# Design review: a minibinder against a Variovorax WD40-like beta propeller repeat

The starting design was a helical minibinder of 68 residues, modelled against a WD40-like beta propeller repeat protein from Variovorax, possibly a single domain of it.

Target sequence: MSVRVAPGDGSPLYIGYSGERIASPDGAHTTVWTYETEKPHSDSLNSVTLDGLAIPGAHWGRGHAWSPDSAYFTLESYTDEGSVLRVVRAADRMWTKVASNATTLSFVYPHLRLRGYGRGDDGAEQRFSFTANTKWAPVASA

Starting binder sequence: QPKYEITENDRAELRYFVSLGADYFPEPMREFVRLARKFLNGEITYEELLEAKQRLRAVIMEKQRARQ

Folding the sequences together gives this model.
Amino acid sequence: MSVRVAPGDGSPLYIGYSGERIASPDGAHTTVWTYETEKPHSDSLNSVTLDGLAIPGAHWGRGHAWSPDSAYFTLESYTDEGSVLRVVRAADRMWTKVASNATTLSFVYPHLRLRGYGRGDDGAEQRFSFTANTKWAPVASA
Amino acid sequence: QPKYEITENDRAELRYFVSLGADYFPEPMREFVRLARKFLNGEITYEELLEAKQRLRAVIMEKQRARQ
């Protein structure tokens, strides 16, 4: 089983439809993407593990970027309320919601370039910066 | 045969998909982006877009196998 190493420059990965194993740039962490389904016109929806433990929910097979420090990655989740862009802190399995209906353009912690999609603001590029006030929650559970 | 009915959220996702441009996706998906734009403009039907997606999906999967 080969493992695809994430770019060290914060560039997002496109996962595709046949599943992937993605290592953080430093090799310390691995996400495993398992194809579950897709919308007819869209990217794959996947189950995802981080270091062997499930990240709950369904996740779009796109926009997965590791920060060069290998400590954080982006994840686009599909929920009943639409798509949610999250950032996961890998070492302790904490995450935070950054935006609704947006994807990662590049991620170099603490800075994230993203692009919104959705009604009325498609294509707008935005920047988000993490601070001491960013609220993190455990990945676990629903 | 069953049909998926495209929603307004689906259209918004397609608009986003086309806005990312060529560098975000593998080369075969660039053609899909052009067709998605045509669909959003009413130039082709949703069924035509889905047929194109299936062809491009097969190409993407073949490229994924070659990497492995």

The binder sat mainly on the target's loops. Its first and third helices flanked the target stretch from Glu38 to Asp43, and the first helix also reached target Trp60, Thr103 and Tyr117. A binder loop carrying Tyr24 and Phe25 lay by target Pro12 and Tyr14, while the later turns of the third helix ran along target Tyr17.

All structures and outcomes here were computed rather than measured, with each substitution's effect inferred from the predicted interface.

## Trial 1: Glu13Tyr and Arg67Met

Tyrosine in place of binder Glu13, with methionine in place of Arg67, was a predicted loss for binding. Glu13, on the first helix, had formed a salt bridge with target Lys39 and rested against Trp60. Arg67, on the third, had paired with target Glu20, though close to the like charge of target Arg4. The variant could not be placed reliably. Removing the charged partners may have hurt, but neither substitution could be blamed alone.

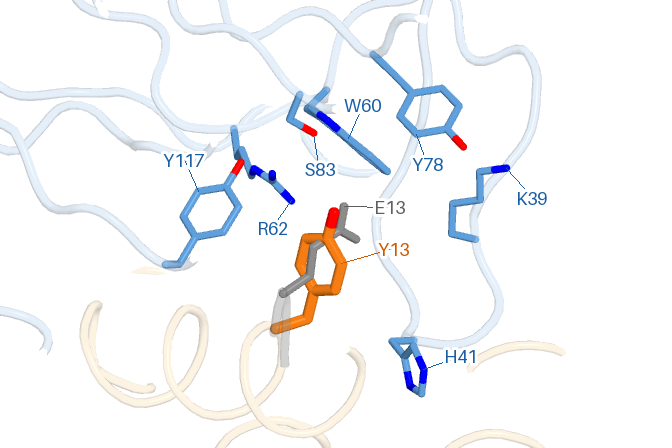
Tyrosine in place of binder Glu13, with the old side chain gray, the new one orange, and target residues including Lys39, Trp60 and Arg62 blue. These views use one predicted model apiece and draw its polar contacts as dashes; the discussion ignores those that don't recur across predictions.

## Trial 2: Lys53Arg

The binder with arginine in place of Lys53 was predicted to underperform the running best. From the third helix, the lysine had touched target Tyr17, paired with Glu38 and hydrogen-bonded to the backbone of Pro40 and Ser42. Arginine kept the charge, yet gave no dependable binding mode. Its broad, flat guanidinium group may have fitted poorly where a compact ammonium group had sat.

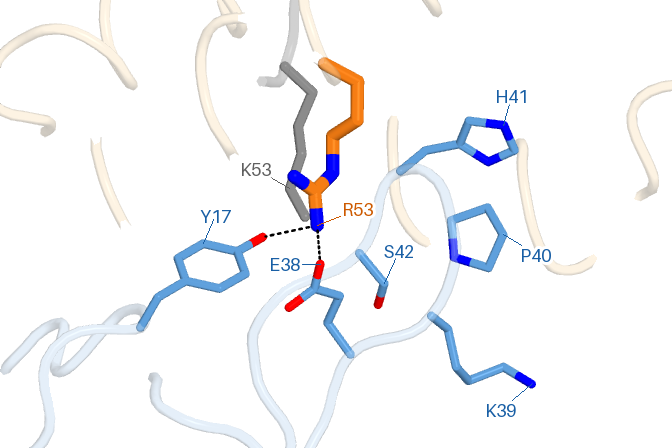
Arginine in place of binder Lys53, with target Tyr17 and Glu38 through Ser42.

## Trial 3: Leu50Phe and Arg57Tyr

Phenylalanine in place of binder Leu50 and tyrosine in place of Arg57, computed against the running best, came out negative for binding. Both positions were on the third helix, where Leu50 had met target Pro40 and His41, and Arg57 had lain along Tyr17 and formed a salt bridge with Glu38. The variant's placement was uncertain. Crowding at position 50 and the missing charge at 57 were both plausible causes.

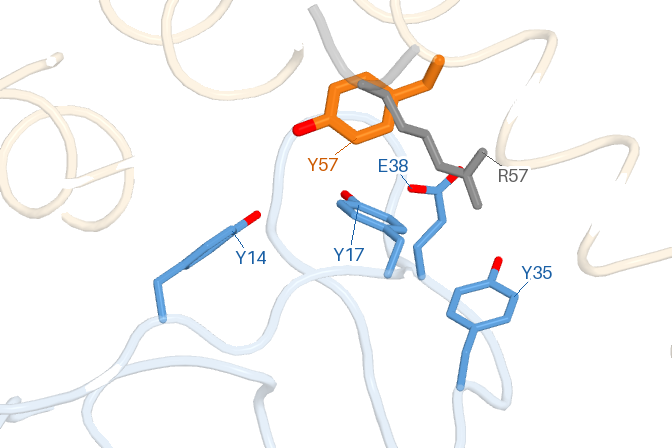
Tyrosine in place of binder Arg57, with target Tyr14, Tyr17, Tyr35 and Glu38.

## Trial 4: Phe25Tyr

Tyrosine in place of binder Phe25 was a large predicted gain for binding. This loop residue leaned on target Tyr14 both before and after. Elsewhere, binder Met29 reached Tyr14, Phe32 reached target His41, and Lys53 added a hydrogen bond to the backbone of target Lys39. The added hydroxyl showed no hydrogen bond to the target, so the benefit may have come from a better-seated binder. The substitution was carried forward.

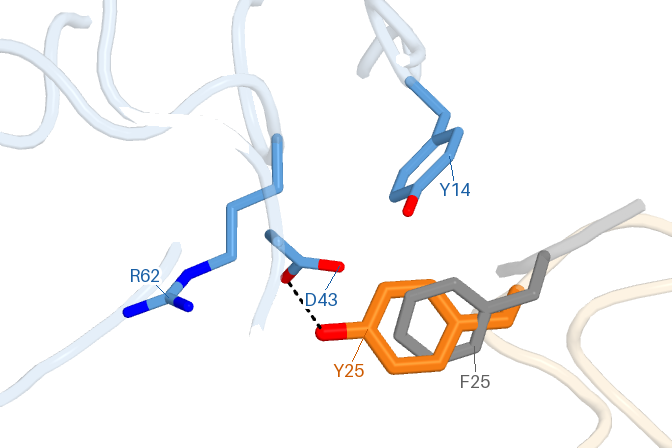
Tyrosine in place of binder Phe25, with target Tyr14, Asp43 and Arg62.

## Trial 5: Asn9Gln and Leu20Val

The binder with glutamine in place of Asn9 and valine in place of Leu20 was predicted to outbind the running best. On the first helix, Asn9 had only grazed target Lys39, whereas the longer glutamine reached Tyr78. Leu20 had touched target Thr103 and Arg115, and the smaller valine kept only Thr103. Binder Ile60 also gained contact with target Tyr14 as Pro26 lost it. Extra reach at position 9 may have helped, but the substitutions were not tested apart. Both were kept.

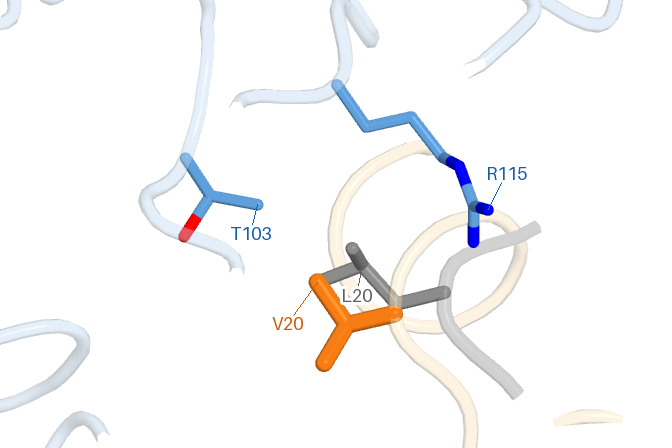
Valine in place of binder Leu20, with target Thr103 and Arg115.

## Trial 6: Glu13Met and Tyr46Ala

Methionine in place of binder Glu13 and alanine in place of Tyr46 computed as strongly negative for binding against the running best. Methionine could not reproduce the glutamate's salt bridge with target Lys39. Alanine removed a third-helix ring that had both pressed against target His41 and hydrogen-bonded to it. No trustworthy complex emerged, perhaps because the same target loop had lost support from both helices.

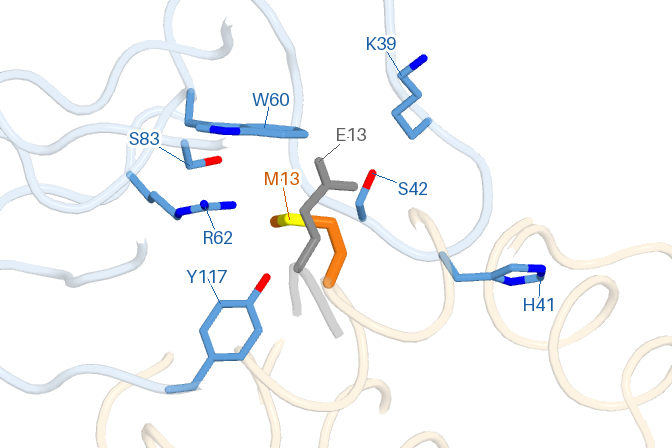
Methionine in place of binder Glu13, with target residues including Lys39, His41 and Trp60.

## Trial 7: Glu13Met and Phe17Leu

Methionine in place of binder Glu13, with leucine in place of Phe17, was a large predicted loss for binding. The original residues sat a turn apart on the first helix, Glu13 against target Lys39 and Trp60, and Phe17 over Ser42 and Asp43. The variant gave up both a charge and an aromatic face, and its position on the target was unresolved, leaving each substitution's share unknown.

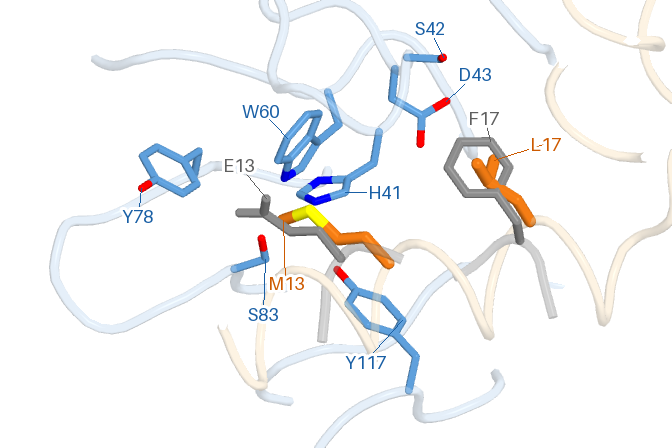
Methionine and leucine in place of binder Glu13 and Phe17, with target residues including Ser42, Asp43 and Trp60.

## Trial 8: Leu14Val and Leu50Val

The binder with valine in place of both Leu14 and Leu50 outbound the running best in the prediction. Val14, on the first helix, kept the leucine's contact with target His41. Val50, on the third, kept Pro40 but released His41. Binder Lys53 left target Tyr17, while new hydrogen bonds joined binder Gln9 to target Asn101, Glu13 to Ser83, and Arg15 to the backbone of Tyr117. Binder Glu13 now paired with target Arg62 instead of Lys39.

Smaller side chains around the target's Pro40 and His41 may have let the first helix settle into these polar contacts. Both valines were carried forward, with the credit belonging to the pair.

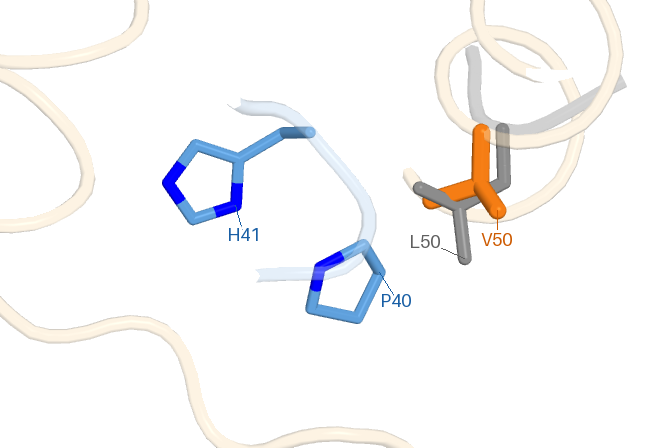
Valine in place of binder Leu50, with target Pro40 and His41.

## Trial 9: Glu13Ile and Ile60Leu

Isoleucine in place of binder Glu13 and leucine in place of Ile60, computed against the running best, were strongly negative for binding. Ile13 touched target Lys39, His41, Ser42, Trp60 and Tyr78, but forfeited the salt bridge with Arg62 and the hydrogen bond to Ser83. Binder Gln9 and Arg15 lost their hydrogen bonds too. Leu60, on the third helix, still met target Tyr14 and Tyr17. This pointed toward position 13, where broader packing apparently could not replace polar pairing.

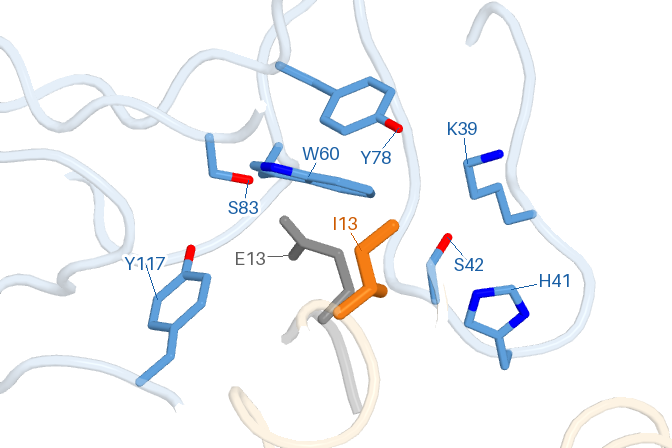
Isoleucine in place of binder Glu13, with target residues including Lys39, Trp60, Tyr78 and Ser83.

## Trial 10: Glu13Met and Arg15Met

Methionine in place of both binder Glu13 and Arg15 was a large predicted loss for binding. Met13 lay against target Lys39, His41, Trp60 and Tyr78 without the glutamate's bonds to Arg62 and Ser83. Arg15 had rested on target Tyr117 and hydrogen-bonded to the backbone there and at Gly118, whereas Met15 merely touched Gly118. Binder Gln9 and Ser19 also lost hydrogen bonds, suggesting a loosened hold along the first helix.

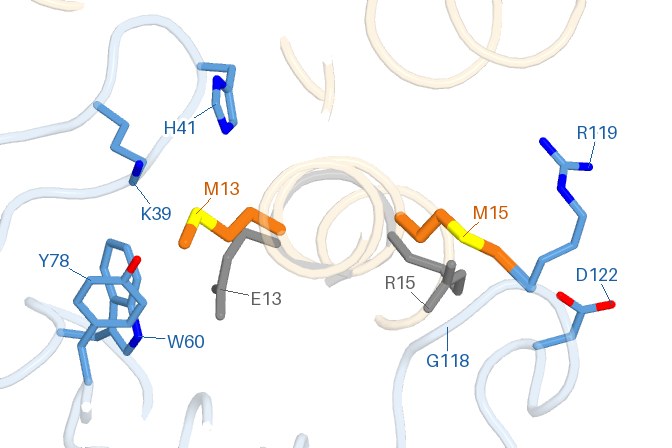
Methionine in place of binder Glu13 and Arg15, with target residues including Lys39, Trp60 and Gly118.

## Trial 11: Phe32Leu and Arg57Glu

The binder with leucine in place of Phe32 and glutamate in place of Arg57 was expected to underperform the running best. Phe32, on the second helix, had only brushed target His41, and leucine made no consistent contact. Glu57 stayed against target Tyr17 but put a negative charge beside Glu38, the arginine's former partner. Binder Lys53 also lost its hydrogen bond to the backbone of target Pro40. Charge repulsion was the likelier cause, though it was not isolated.

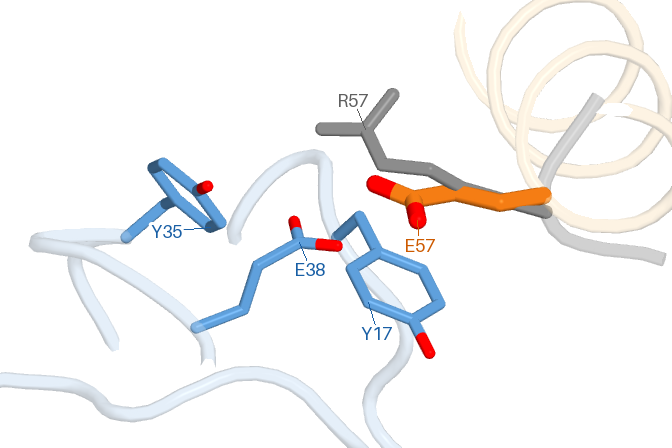
Glutamate in place of binder Arg57, with target Tyr17, Tyr35 and Glu38.

## Trial 12: Glu13Leu and Met61Tyr

Leucine in place of binder Glu13 and tyrosine in place of Met61 gave a computed outcome far below the running best for binding. Leu13 touched target Lys39 and Trp60 but could not bond with Arg62 or Ser83, and the hydrogen bonds from binder Gln9 and Arg15 disappeared again. On the third helix, Tyr61 met target Ser18 instead of Tyr17. Either substitution could have contributed, although the pattern resembled earlier replacements of Glu13.

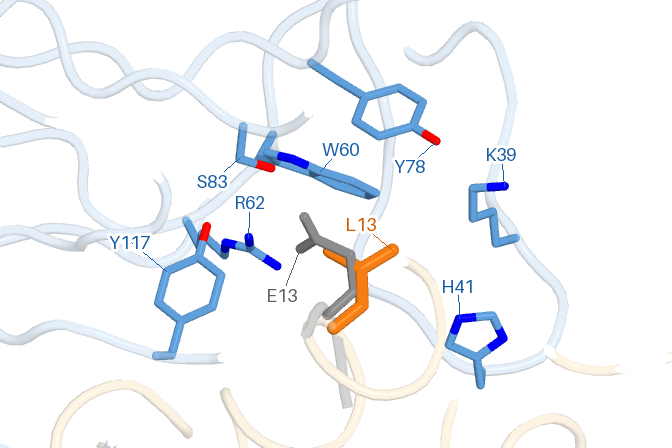
Leucine in place of binder Glu13, with target residues including Lys39, Trp60, Arg62 and Ser83.

## Trial 13: Arg15Ile

Isoleucine in place of binder Arg15 was predicted to be about binding-neutral, and was not kept. It lay against target Tyr117 and Gly118 without the arginine's hydrogen bonds to their backbone. Binder Glu13 gained a hydrogen bond to target Tyr117, and Asp10 one to His41, perhaps compensating. Arginine thus seemed dispensable here, which cast more suspicion on the replacement of Glu13 in trial 10.

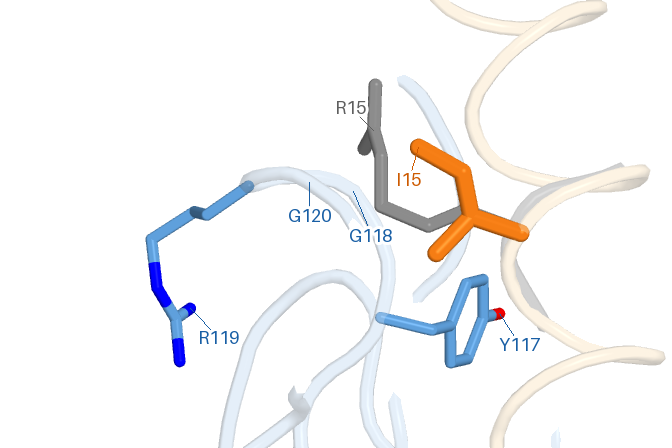
Isoleucine in place of binder Arg15, with target Tyr117 through Gly120.

## Trial 14: Val14Tyr and Tyr46Val

The binder with tyrosine in place of Val14 and valine in place of Tyr46 was predicted to underperform the running best by a wide margin. Both original residues had touched target His41, with Tyr46 also hydrogen-bonding to it and contacting Pro40. The swap produced no reliable bound arrangement. A ring at position 14 may have crowded the histidine, while valine at 46 lacked the tyrosine's reach and hydroxyl.

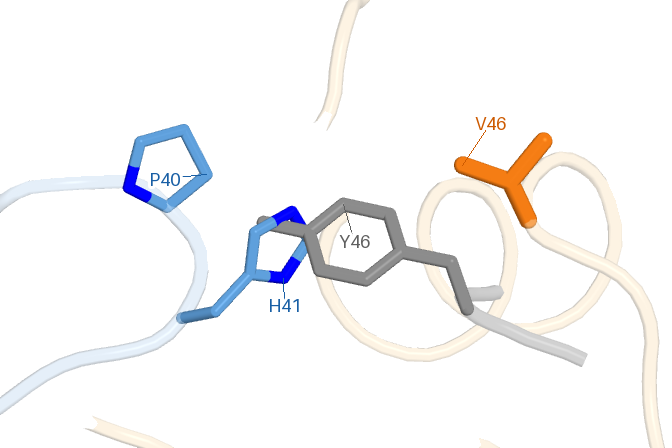
Valine in place of binder Tyr46, with target Pro40 and His41.

## Trial 15: Tyr46Lys and Lys53Gln

Lysine in place of binder Tyr46 and glutamine in place of Lys53 computed as sharply negative for binding against the running best. Lys46 made no lasting contact, abandoning target Pro40 and His41. Gln53 kept the contact with His41 and the hydrogen bond to the Ser42 backbone, and added one to target Tyr17. However, it lost the salt bridge with Glu38 and the backbone bonds to Lys39 and Pro40. Both substitutions probably weakened the grip on this loop.

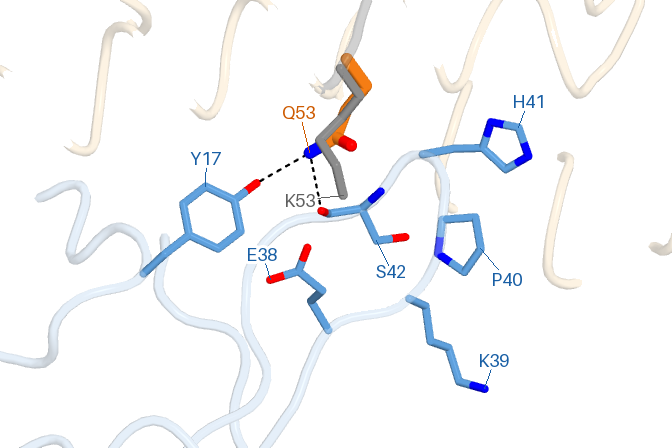
Glutamine in place of binder Lys53, with target Tyr17 and Glu38 through Ser42.

## Trial 16: Phe17Leu

Leucine in place of binder Phe17 was a large predicted loss for binding. The phenyl ring had covered target Ser42 and Asp43, while leucine only skimmed His41 and Asp43. Binder Asp10 lost its salt bridge with target Lys39, and new contacts elsewhere did not compensate. The site appeared to need the ring's broad surface, and this substitution alone could have accounted for trial 7.

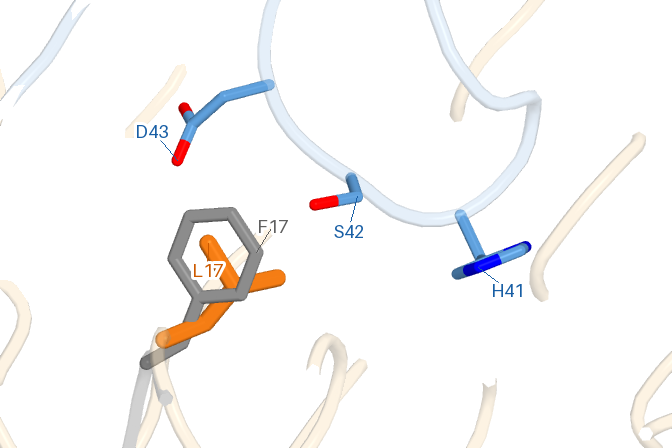
Leucine in place of binder Phe17, with target His41, Ser42 and Asp43.

## The final design

The best design overall came from trial 8. It carried glutamine in place of Asn9, tyrosine in place of Phe25, and valine in place of Leu14, Leu20 and Leu50. Its interface was modelled with confidence, and it was predicted to bind far better than the start.

Final binder sequence: QPKYEITEQDRAEVRYFVSVGADYYPEPMREFVRLARKFLNGEITYEELVEAKQRLRAVIMEKQRARQ

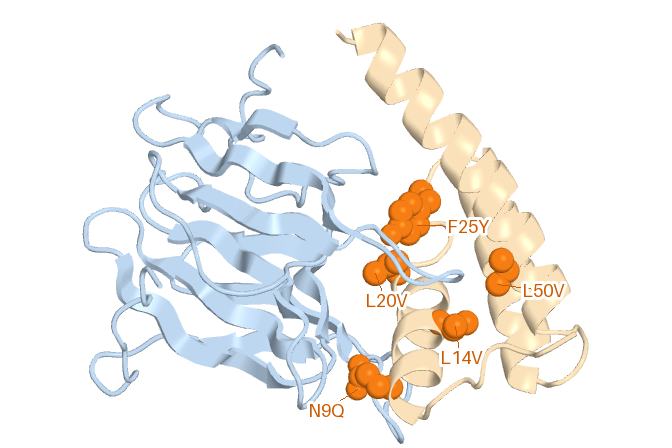
The whole final complex, with the target pale blue, the binder pale orange, and side chains that differ from the start as orange spheres.

## What this target wants from a binder

The predictions favored a close hold on the target loop from Glu38 to Asp43. Single substitutions supported phenylalanine over leucine at binder position 17, against target Ser42 and Asp43, and lysine over arginine at 53, facing Glu38 and the loop's backbone. They also strongly favored tyrosine over phenylalanine at 25, beside target Tyr14.

Paired substitutions gave less direct support for glutamate at binder position 13, by target Arg62 and Ser83, tyrosine at 46, against Pro40 and His41, and arginine at 57, opposite Glu38. Valines at 14 and 50 were favored together, as were glutamine at 9 and valine at 20. Position 15 tolerated isoleucine. Binder Asp10, Tyr16, Tyr24 and Gln64 also carried interface contacts but were never varied.

The predictions argued against hydrophobic or aromatic residues at binder position 13, bulky rings at 14 or 50, removal of Tyr46, and a negative charge beside target Glu38. They favored modest changes in size and polarity that left the charged and aromatic anchors in place.